The target was a DUF2202 domain-containing protein.

Target sequence: MVILSLIFFSASTQVYAEPKNTKGNNSERNTSIANELSQDEIDSLLFMREEEKMARDVYLTQYESWNDSVFDNIATSEQEHMDAIKPLLDTYNLPDPVIDEIGAFANSELEELYNKLVEDGEASA

Starting nanobody, numbered sequentially along its chain: QLQLVESGGGLVQAGGSMRLSCAASRNVSDLIAGWHRQAPGKQRELVAKIDGGIISYADSVKGRFTISRDNTKNTVYLQMNSLKVEDTAVYYCAAASVKDFAMYWGQGTQVTVSS

All structures and binding changes described here were computed by a model, and none was observed experimentally.

Round 1 made the mutations A33Y, K49R and Y104F in the starting nanobody, which served as the first reference. The predicted binding verdict: greatly worsened. The binder's Lys49, in CDR2, had formed a salt bridge with target Asp68, lain against Trp66 and hydrogen-bonded to the backbone of Trp66 and Asn67. Binder Ala33 and Tyr104 had only grazed target Trp66 and Asp120, respectively. The variant could not be placed reliably on the target. Arginine kept the charge but may have fitted poorly, or tyrosine may have crowded position 33.

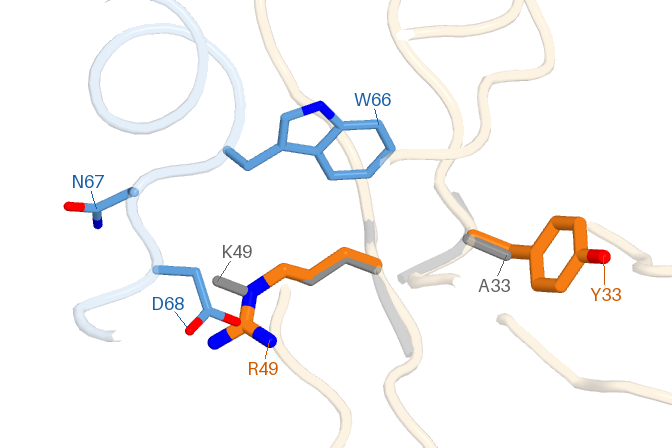
Binder mutations K49R and A33Y laid onto the reference pose, with old side chains gray, new ones orange and target Trp66, Asn67 and Asp68 blue. Throughout, dashed lines are the polar contacts of just the one model drawn; some don't hold up in repeat predictions, and the text doesn't count them.

When S97L, V98A and F101L were introduced into the reference's CDR3 in round 2, predicted binding was left essentially unchanged. Binder Ala98 kept the backbone hydrogen bond to target Tyr59 and the contact with Val70, but no longer reached Phe71. Binder Leu101 still met target Val58, Tyr59 and Leu117, trading Ile7 and Met54 for Val2 and Ile3. The binder's Leu97 found no lasting partner, and its Met103 gained target Trp66 while losing Leu117 and Val118. Gains and losses may have cancelled, and the reference stayed.

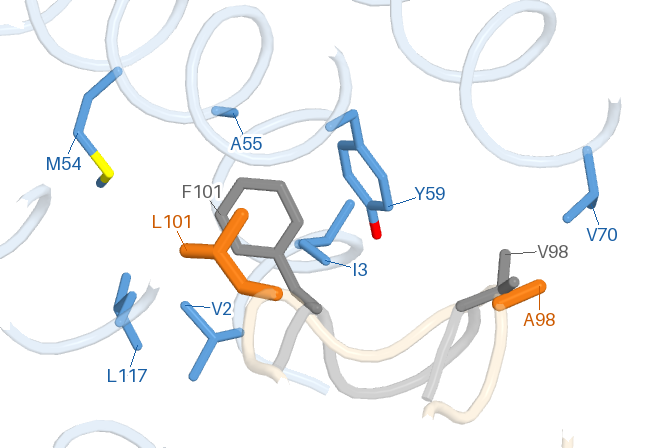
F101L and V98A in the binder, with target residues including Tyr59, Val70 and Leu117.

Introducing I32W, K49Q and Y104R in round 3 sharply decreased the binder's predicted affinity. No trustworthy complex emerged, and the mutations were dropped. Binder Ile32, in CDR1, had nestled against target Trp66, Asp68 and Phe71, where tryptophan may have been too large. A neutral glutamine at 49 also could not form the salt bridge to target Asp68, although no single mutation could be blamed.

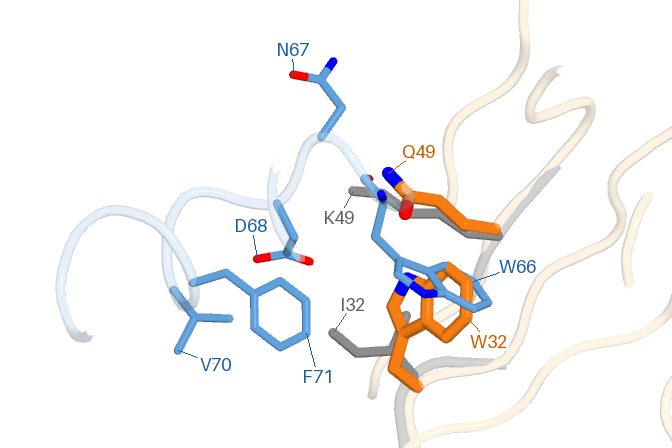
I32W and K49Q laid onto the reference pose, near target Trp66, Asp68 and Phe71.

Given F101L alone in round 4, the nanobody was expected to bind the target better. Both side chains at 101 lay against target Met54, Val58, Tyr59 and Leu117, but leucine picked up Ala55 and let go of Ile7. A compact, branched side chain plausibly fitted this largely nonpolar helical surface better than a flat ring. This variant became the reference.

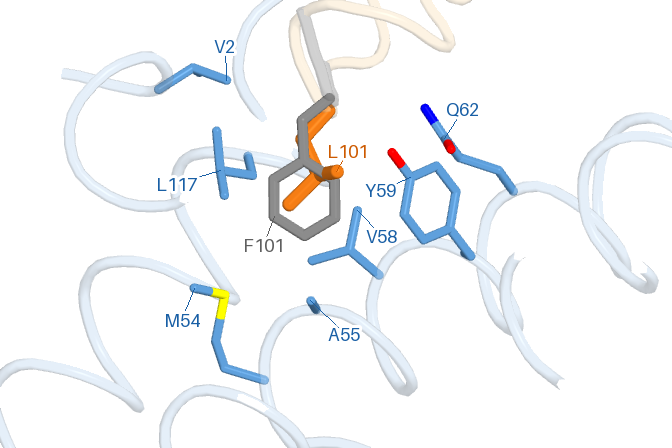
F101L in the binder, among target Met54, Ala55, Val58, Tyr59 and Leu117.

Round 5 combined I32M, S97D and L101F, and in silico the variant's affinity declined relative to the reference. Binder Met32 kept isoleucine's partners, while Asp97 lacked serine's faint contact with target Gln62. The restored Phe101 missed target Met54, and binder Met103 lost its backbone hydrogen bond to target Leu117 and its contact with Val118. Undoing the previous round's mutation probably contributed, and nothing was carried forward.

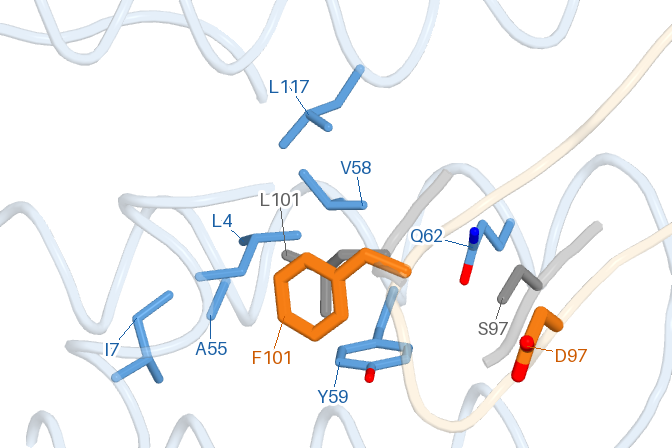
L101F and S97D in the binder, near target Val58, Tyr59, Gln62 and Leu117.

Round 6 brought I32M, L101R and M103Q. The computed binding verdict: improved. Binder Gln103 preserved methionine's contacts with target Gln62, Leu117 and Val118 and added hydrogen bonds to Ser65 and Trp66, a role well suited to an amide. Binder Arg101 rested on target Ala55, Val58 and Tyr59, presumably through its hydrocarbon stem, but gave up Met54 and Leu117. The binder's Met32 had the same neighbors as Ile32, and its Lys49 lost the bond to target Asn67. The new hydrogen bonds offered a possible explanation, but no mutation was isolated. All three entered the reference.

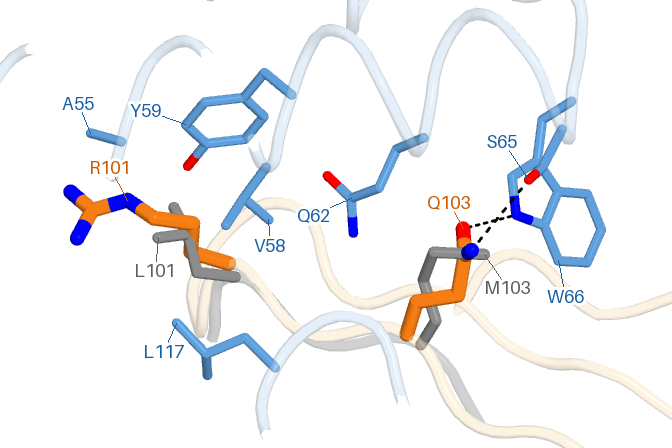
L101R and M103Q in the binder, with target Val58, Tyr59, Gln62, Ser65 and Trp66.

When A96F was introduced into the reference in round 7, modelled binding was greatly weakened. Binder Ala96 had sat against target Trp66 and Phe71, and phenylalanine kept both while reaching Gln62. Nearby, however, binder Val98 lost its backbone hydrogen bond to target Tyr59 and its hold on Val70 and Phe71. The ring apparently displaced that part of CDR3, at a cost that added contacts from binder Lys49 and Gln103 did not repay. The reference kept alanine.

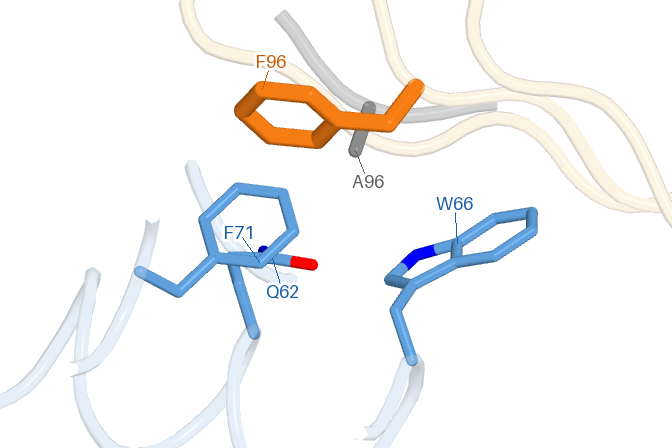
A96F in the binder, beside target Gln62, Trp66 and Phe71.

Introducing K49V in round 8 steeply decreased the computed affinity. The variant had no dependable binding geometry and was set aside. Short, uncharged valine could supply neither lysine's salt bridge to target Asp68 nor its hydrogen bond to the Trp66 backbone. This single mutation suggested that replacing the binder's Lys49 could also have hurt in rounds 1 and 3.

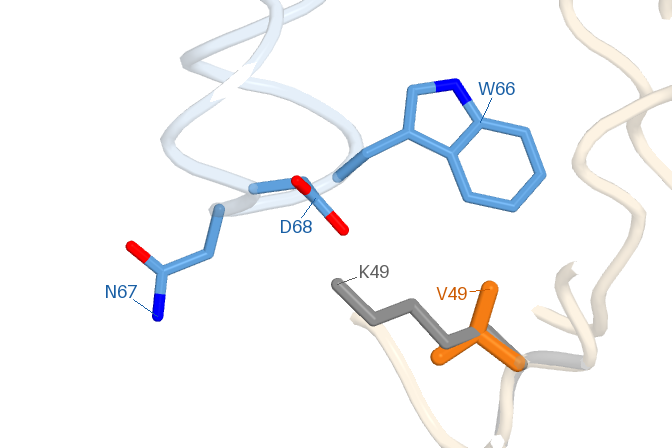
K49V laid onto the reference pose, facing target Trp66, Asn67 and Asp68.

Given A94S, R101V and Y104V in round 9, the nanobody was predicted to bind far worse. Binder Ser94 still touched target Trp66. Binder Val101 kept target Val58 and Tyr59, exchanging Ala55 for Met1 and Val2, and position 104 lost only a glancing contact with target Glu119. A hydroxyl beside the indole ring may have been costly to bury, but the contacts did not explain so large a drop. The reference stood.

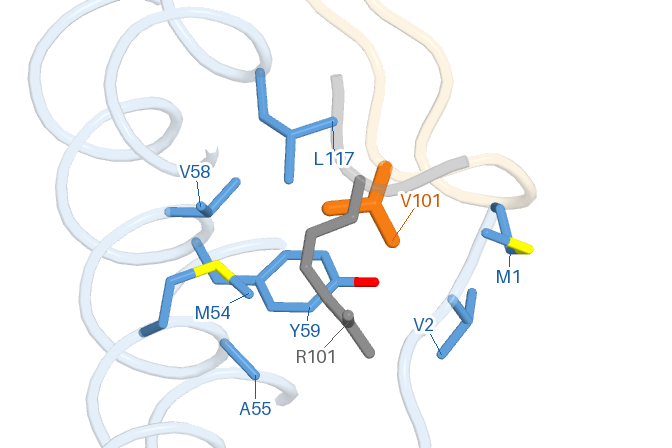
R101V in the binder, with target residues including Met1, Val2, Val58 and Tyr59.

Round 10 tested A33D, A95Y and A102F, and in silico affinity fell far below that of the reference. Binder Ala33 and Ala95 had lain at the fringe of target Trp66, while the backbone of binder Ala102 had hydrogen-bonded to target Gln62. The variant gave no credible complex and was discarded. Putting a charge and bulky rings in place of methyl groups may have distorted the binding loops.

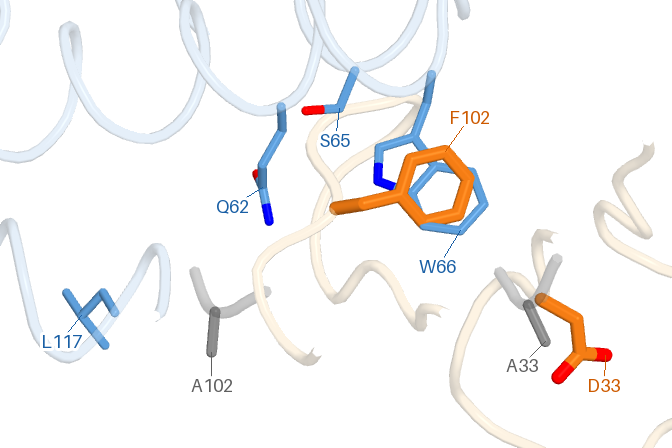
A102F and A33D laid onto the reference pose, near target Gln62, Ser65, Trp66 and Leu117.

Round 11 made A33I, A94I and R101Y. The modelled binding verdict: much worsened. Binder Ile33 remained marginal to target Trp66, and binder Ile94 stayed against it. Tyrosine at 101 met target Met54, Val58, Tyr59 and Leu117, but not Ala55. Meanwhile, the binder's framework His36 shifted its packing from target Trp66 to Ser65, and its Gln103 slipped off target Gln62 and Val118. Extra bulk near Trp66 may have disturbed these neighbors, and none of the mutations was kept.

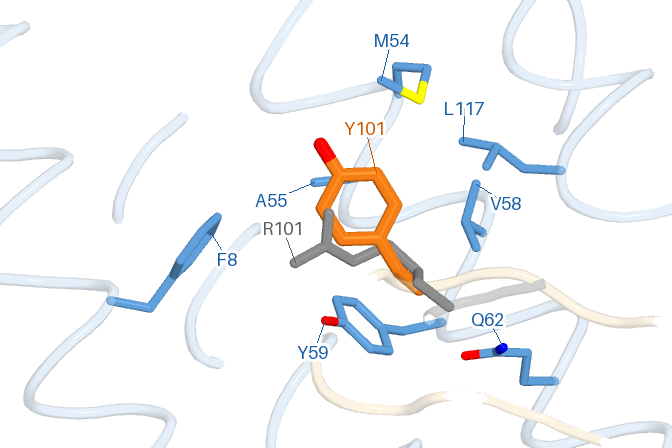
R101Y in the binder, near target Met54, Val58, Tyr59 and Leu117.

When Q103A was introduced in round 12, computed binding was left about the same. Alanine retained the main-chain hydrogen bond with target Leu117 and the contact with Val118, but lost Gln62 and the hydrogen bonds to Ser65 and Trp66. Binder Ala102 also lost its bond to target Gln62. Glutamine's hydrogen bonds thus seemed worth less than round 6 had suggested, perhaps because they merely replaced bonds to water. Gln103 stayed in the reference.

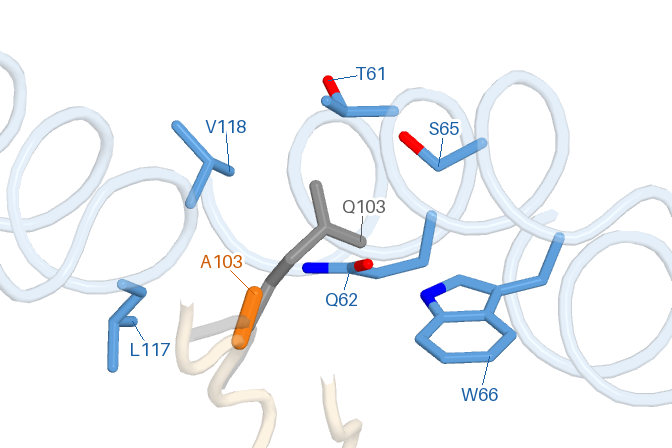
Q103A in the binder, with target Gln62, Ser65, Trp66, Leu117 and Val118.

Introducing A96L in round 13 greatly decreased the predicted affinity. Alanine had fitted against target Trp66 and Phe71, whereas the leucine variant could not be positioned with any certainty. As in round 7, enlarging this side chain alone seemed to overfill the space, and the mutation was dropped.

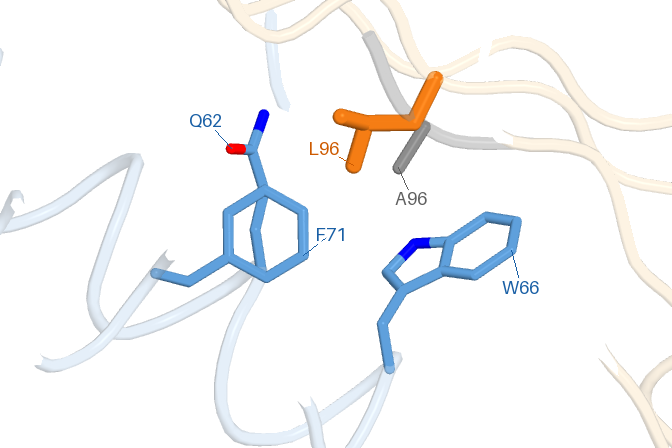
A96L in the binder, with target Gln62, Trp66 and Phe71.

Given A95I in round 14, the nanobody was expected to bind much as before. Isoleucine, like alanine, only brushed target Trp66. The side chain probably pointed away from the interface, which would explain why it tolerated this added bulk. The reference was unchanged.

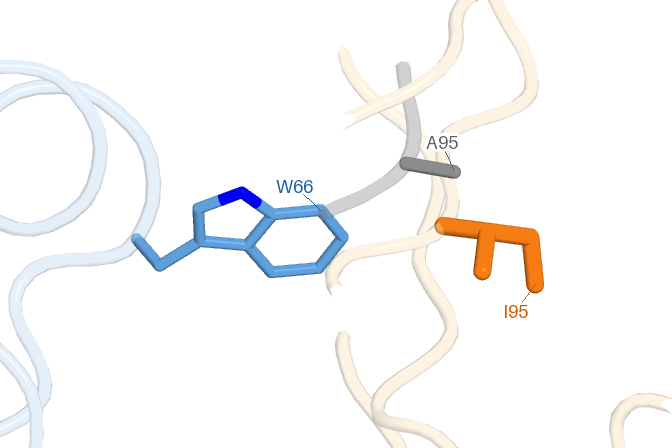
A95I in the binder, near target Trp66.

Round 15 combined A96F, V98F and A102S, and in silico the variant's affinity improved over the reference. Binder Phe96 reached target Tyr59 and Gln62 as well as Trp66 and Phe71. Binder Phe98 lacked valine's backbone bond to target Tyr59, but held Val70 and Phe71 and extended to Ile74. Binder Ser102 lost the bond to target Gln62 and just skimmed Leu117. Elsewhere, the binder's His36 and Lys49 gained hydrogen bonds to target Ser65 and Asn67, respectively, and its Gln103 settled against target Trp66.

The contrast with round 7 showed how much context mattered. There, A96F had cost position 98 its nonpolar contacts, whereas here a larger side chain at 98 may have bridged the gap. A contribution from A102S could not be excluded. All three mutations joined the reference.

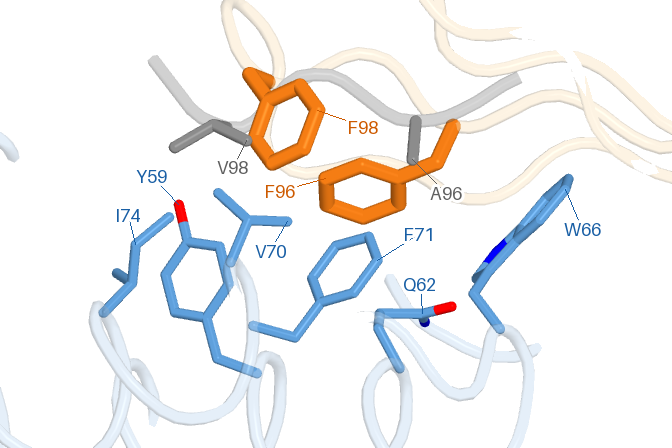
V98F and A96F in the binder, with target Tyr59, Gln62, Trp66, Val70, Phe71 and Ile74.

Round 16 tested A33V. The predicted binding verdict: worsened. Valine was as peripheral to target Trp66 as alanine had been, yet binder His36 lost its newly gained hydrogen bond to target Ser65, and binder Gln103 no longer leaned on target Trp66 or Val118. The effect was probably indirect, with the branched side chain nudging the surrounding surface. Alanine was retained.

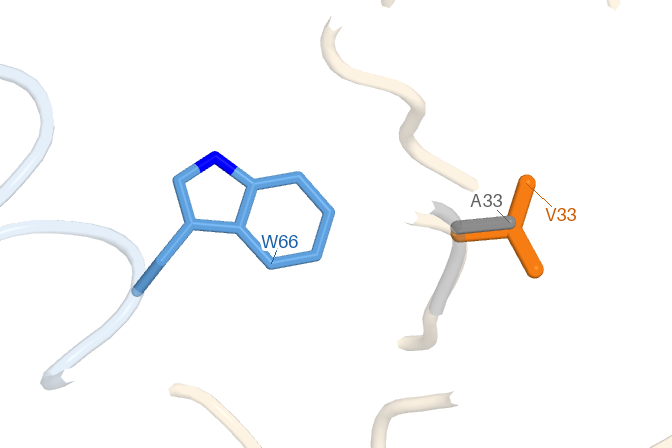
A33V in the binder, near target Trp66.

When A94M was introduced into the reference in round 17, modelled binding was severely weakened. Alanine's methyl group had lain directly against target Trp66, and with methionine no convincing complex was found. The longer side chain likely took up room that the target's indole needed, and the reference stayed as it was.

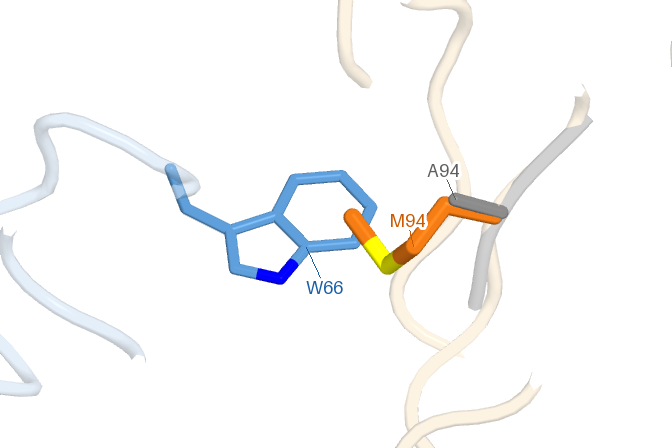
A94M laid onto the reference pose, beside target Trp66.

Introducing M32I, A33V and R101A in round 18 decreased the binder's computed affinity. Isoleucine at 32 kept target Trp66 and Phe71 but lost Asp68. Arginine at 101 had covered target Val58 and Tyr59, whereas alanine scarcely reached Tyr59 and Leu117. Binder His36, Phe96 and Gln103 also lost interactions, despite new ones from Gln103 and Trp105 to target Val118 and Asp120. Because A33V had been unfavorable alone, the cost of the other mutations remained uncertain. None was adopted.

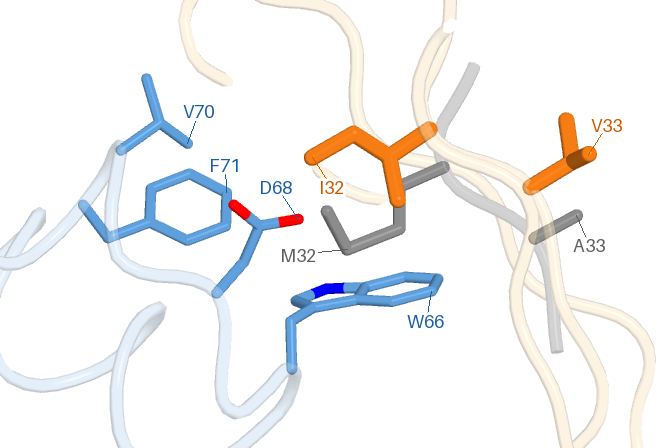
M32I and A33V in the binder, with target Trp66, Asp68, Val70 and Phe71.

The best design overall was the reference from round 15, carrying I32M, A96F, V98F, F101R, A102S and M103Q relative to the start. It was predicted to bind far better than the starting nanobody, with moderate confidence in the modelled interface.

Final sequence: QLQLVESGGGLVQAGGSMRLSCAASRNVSDLMAGWHRQAPGKQRELVAKIDGGIISYADSVKGRFTISRDNTKNTVYLQMNSLKVEDTAVYYCAAFSFKDRSQYWGQGTQVTVSS

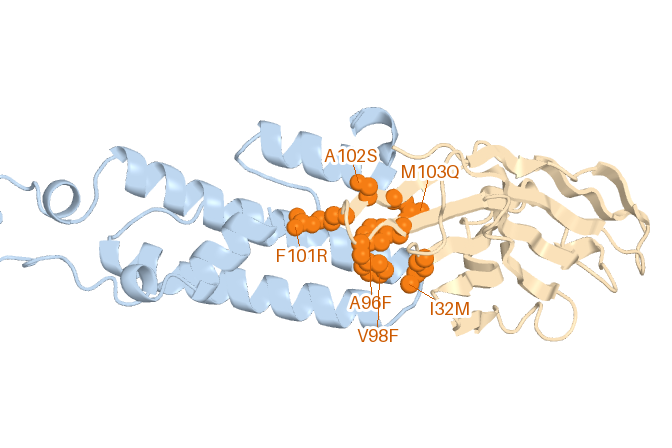
The whole final complex, with the target pale blue, the binder pale orange and side chains that differ from the start as orange spheres.

Taken together, the predictions favored a binder that closely surrounded target Trp66, using Met32, His36, Leu46, Lys49, Ala94, Phe96 and Gln103. They favored lysine at 49, which could reach both the charge of target Asp68 and the adjacent backbone, and the small side chain of alanine at 33 and 94. Phenylalanines at 96 and 98 were favored together, in the company of Ser102, covering target Tyr59, Val70, Phe71 and Ile74.

At binder position 101, the predictions leaned toward an aliphatic stretch across target Val58 and Tyr59: leucine outperformed phenylalanine, and arginine served in combination with other mutations. Position 103 accepted glutamine or alanine, both of which kept the backbone bond to target Leu117, while position 32 accommodated methionine or isoleucine. The changes to avoid, as far as the predictions went, were replacing the binder's Lys49, adding bulk at 33 or 94, and enlarging 96 without accompanying changes in CDR3.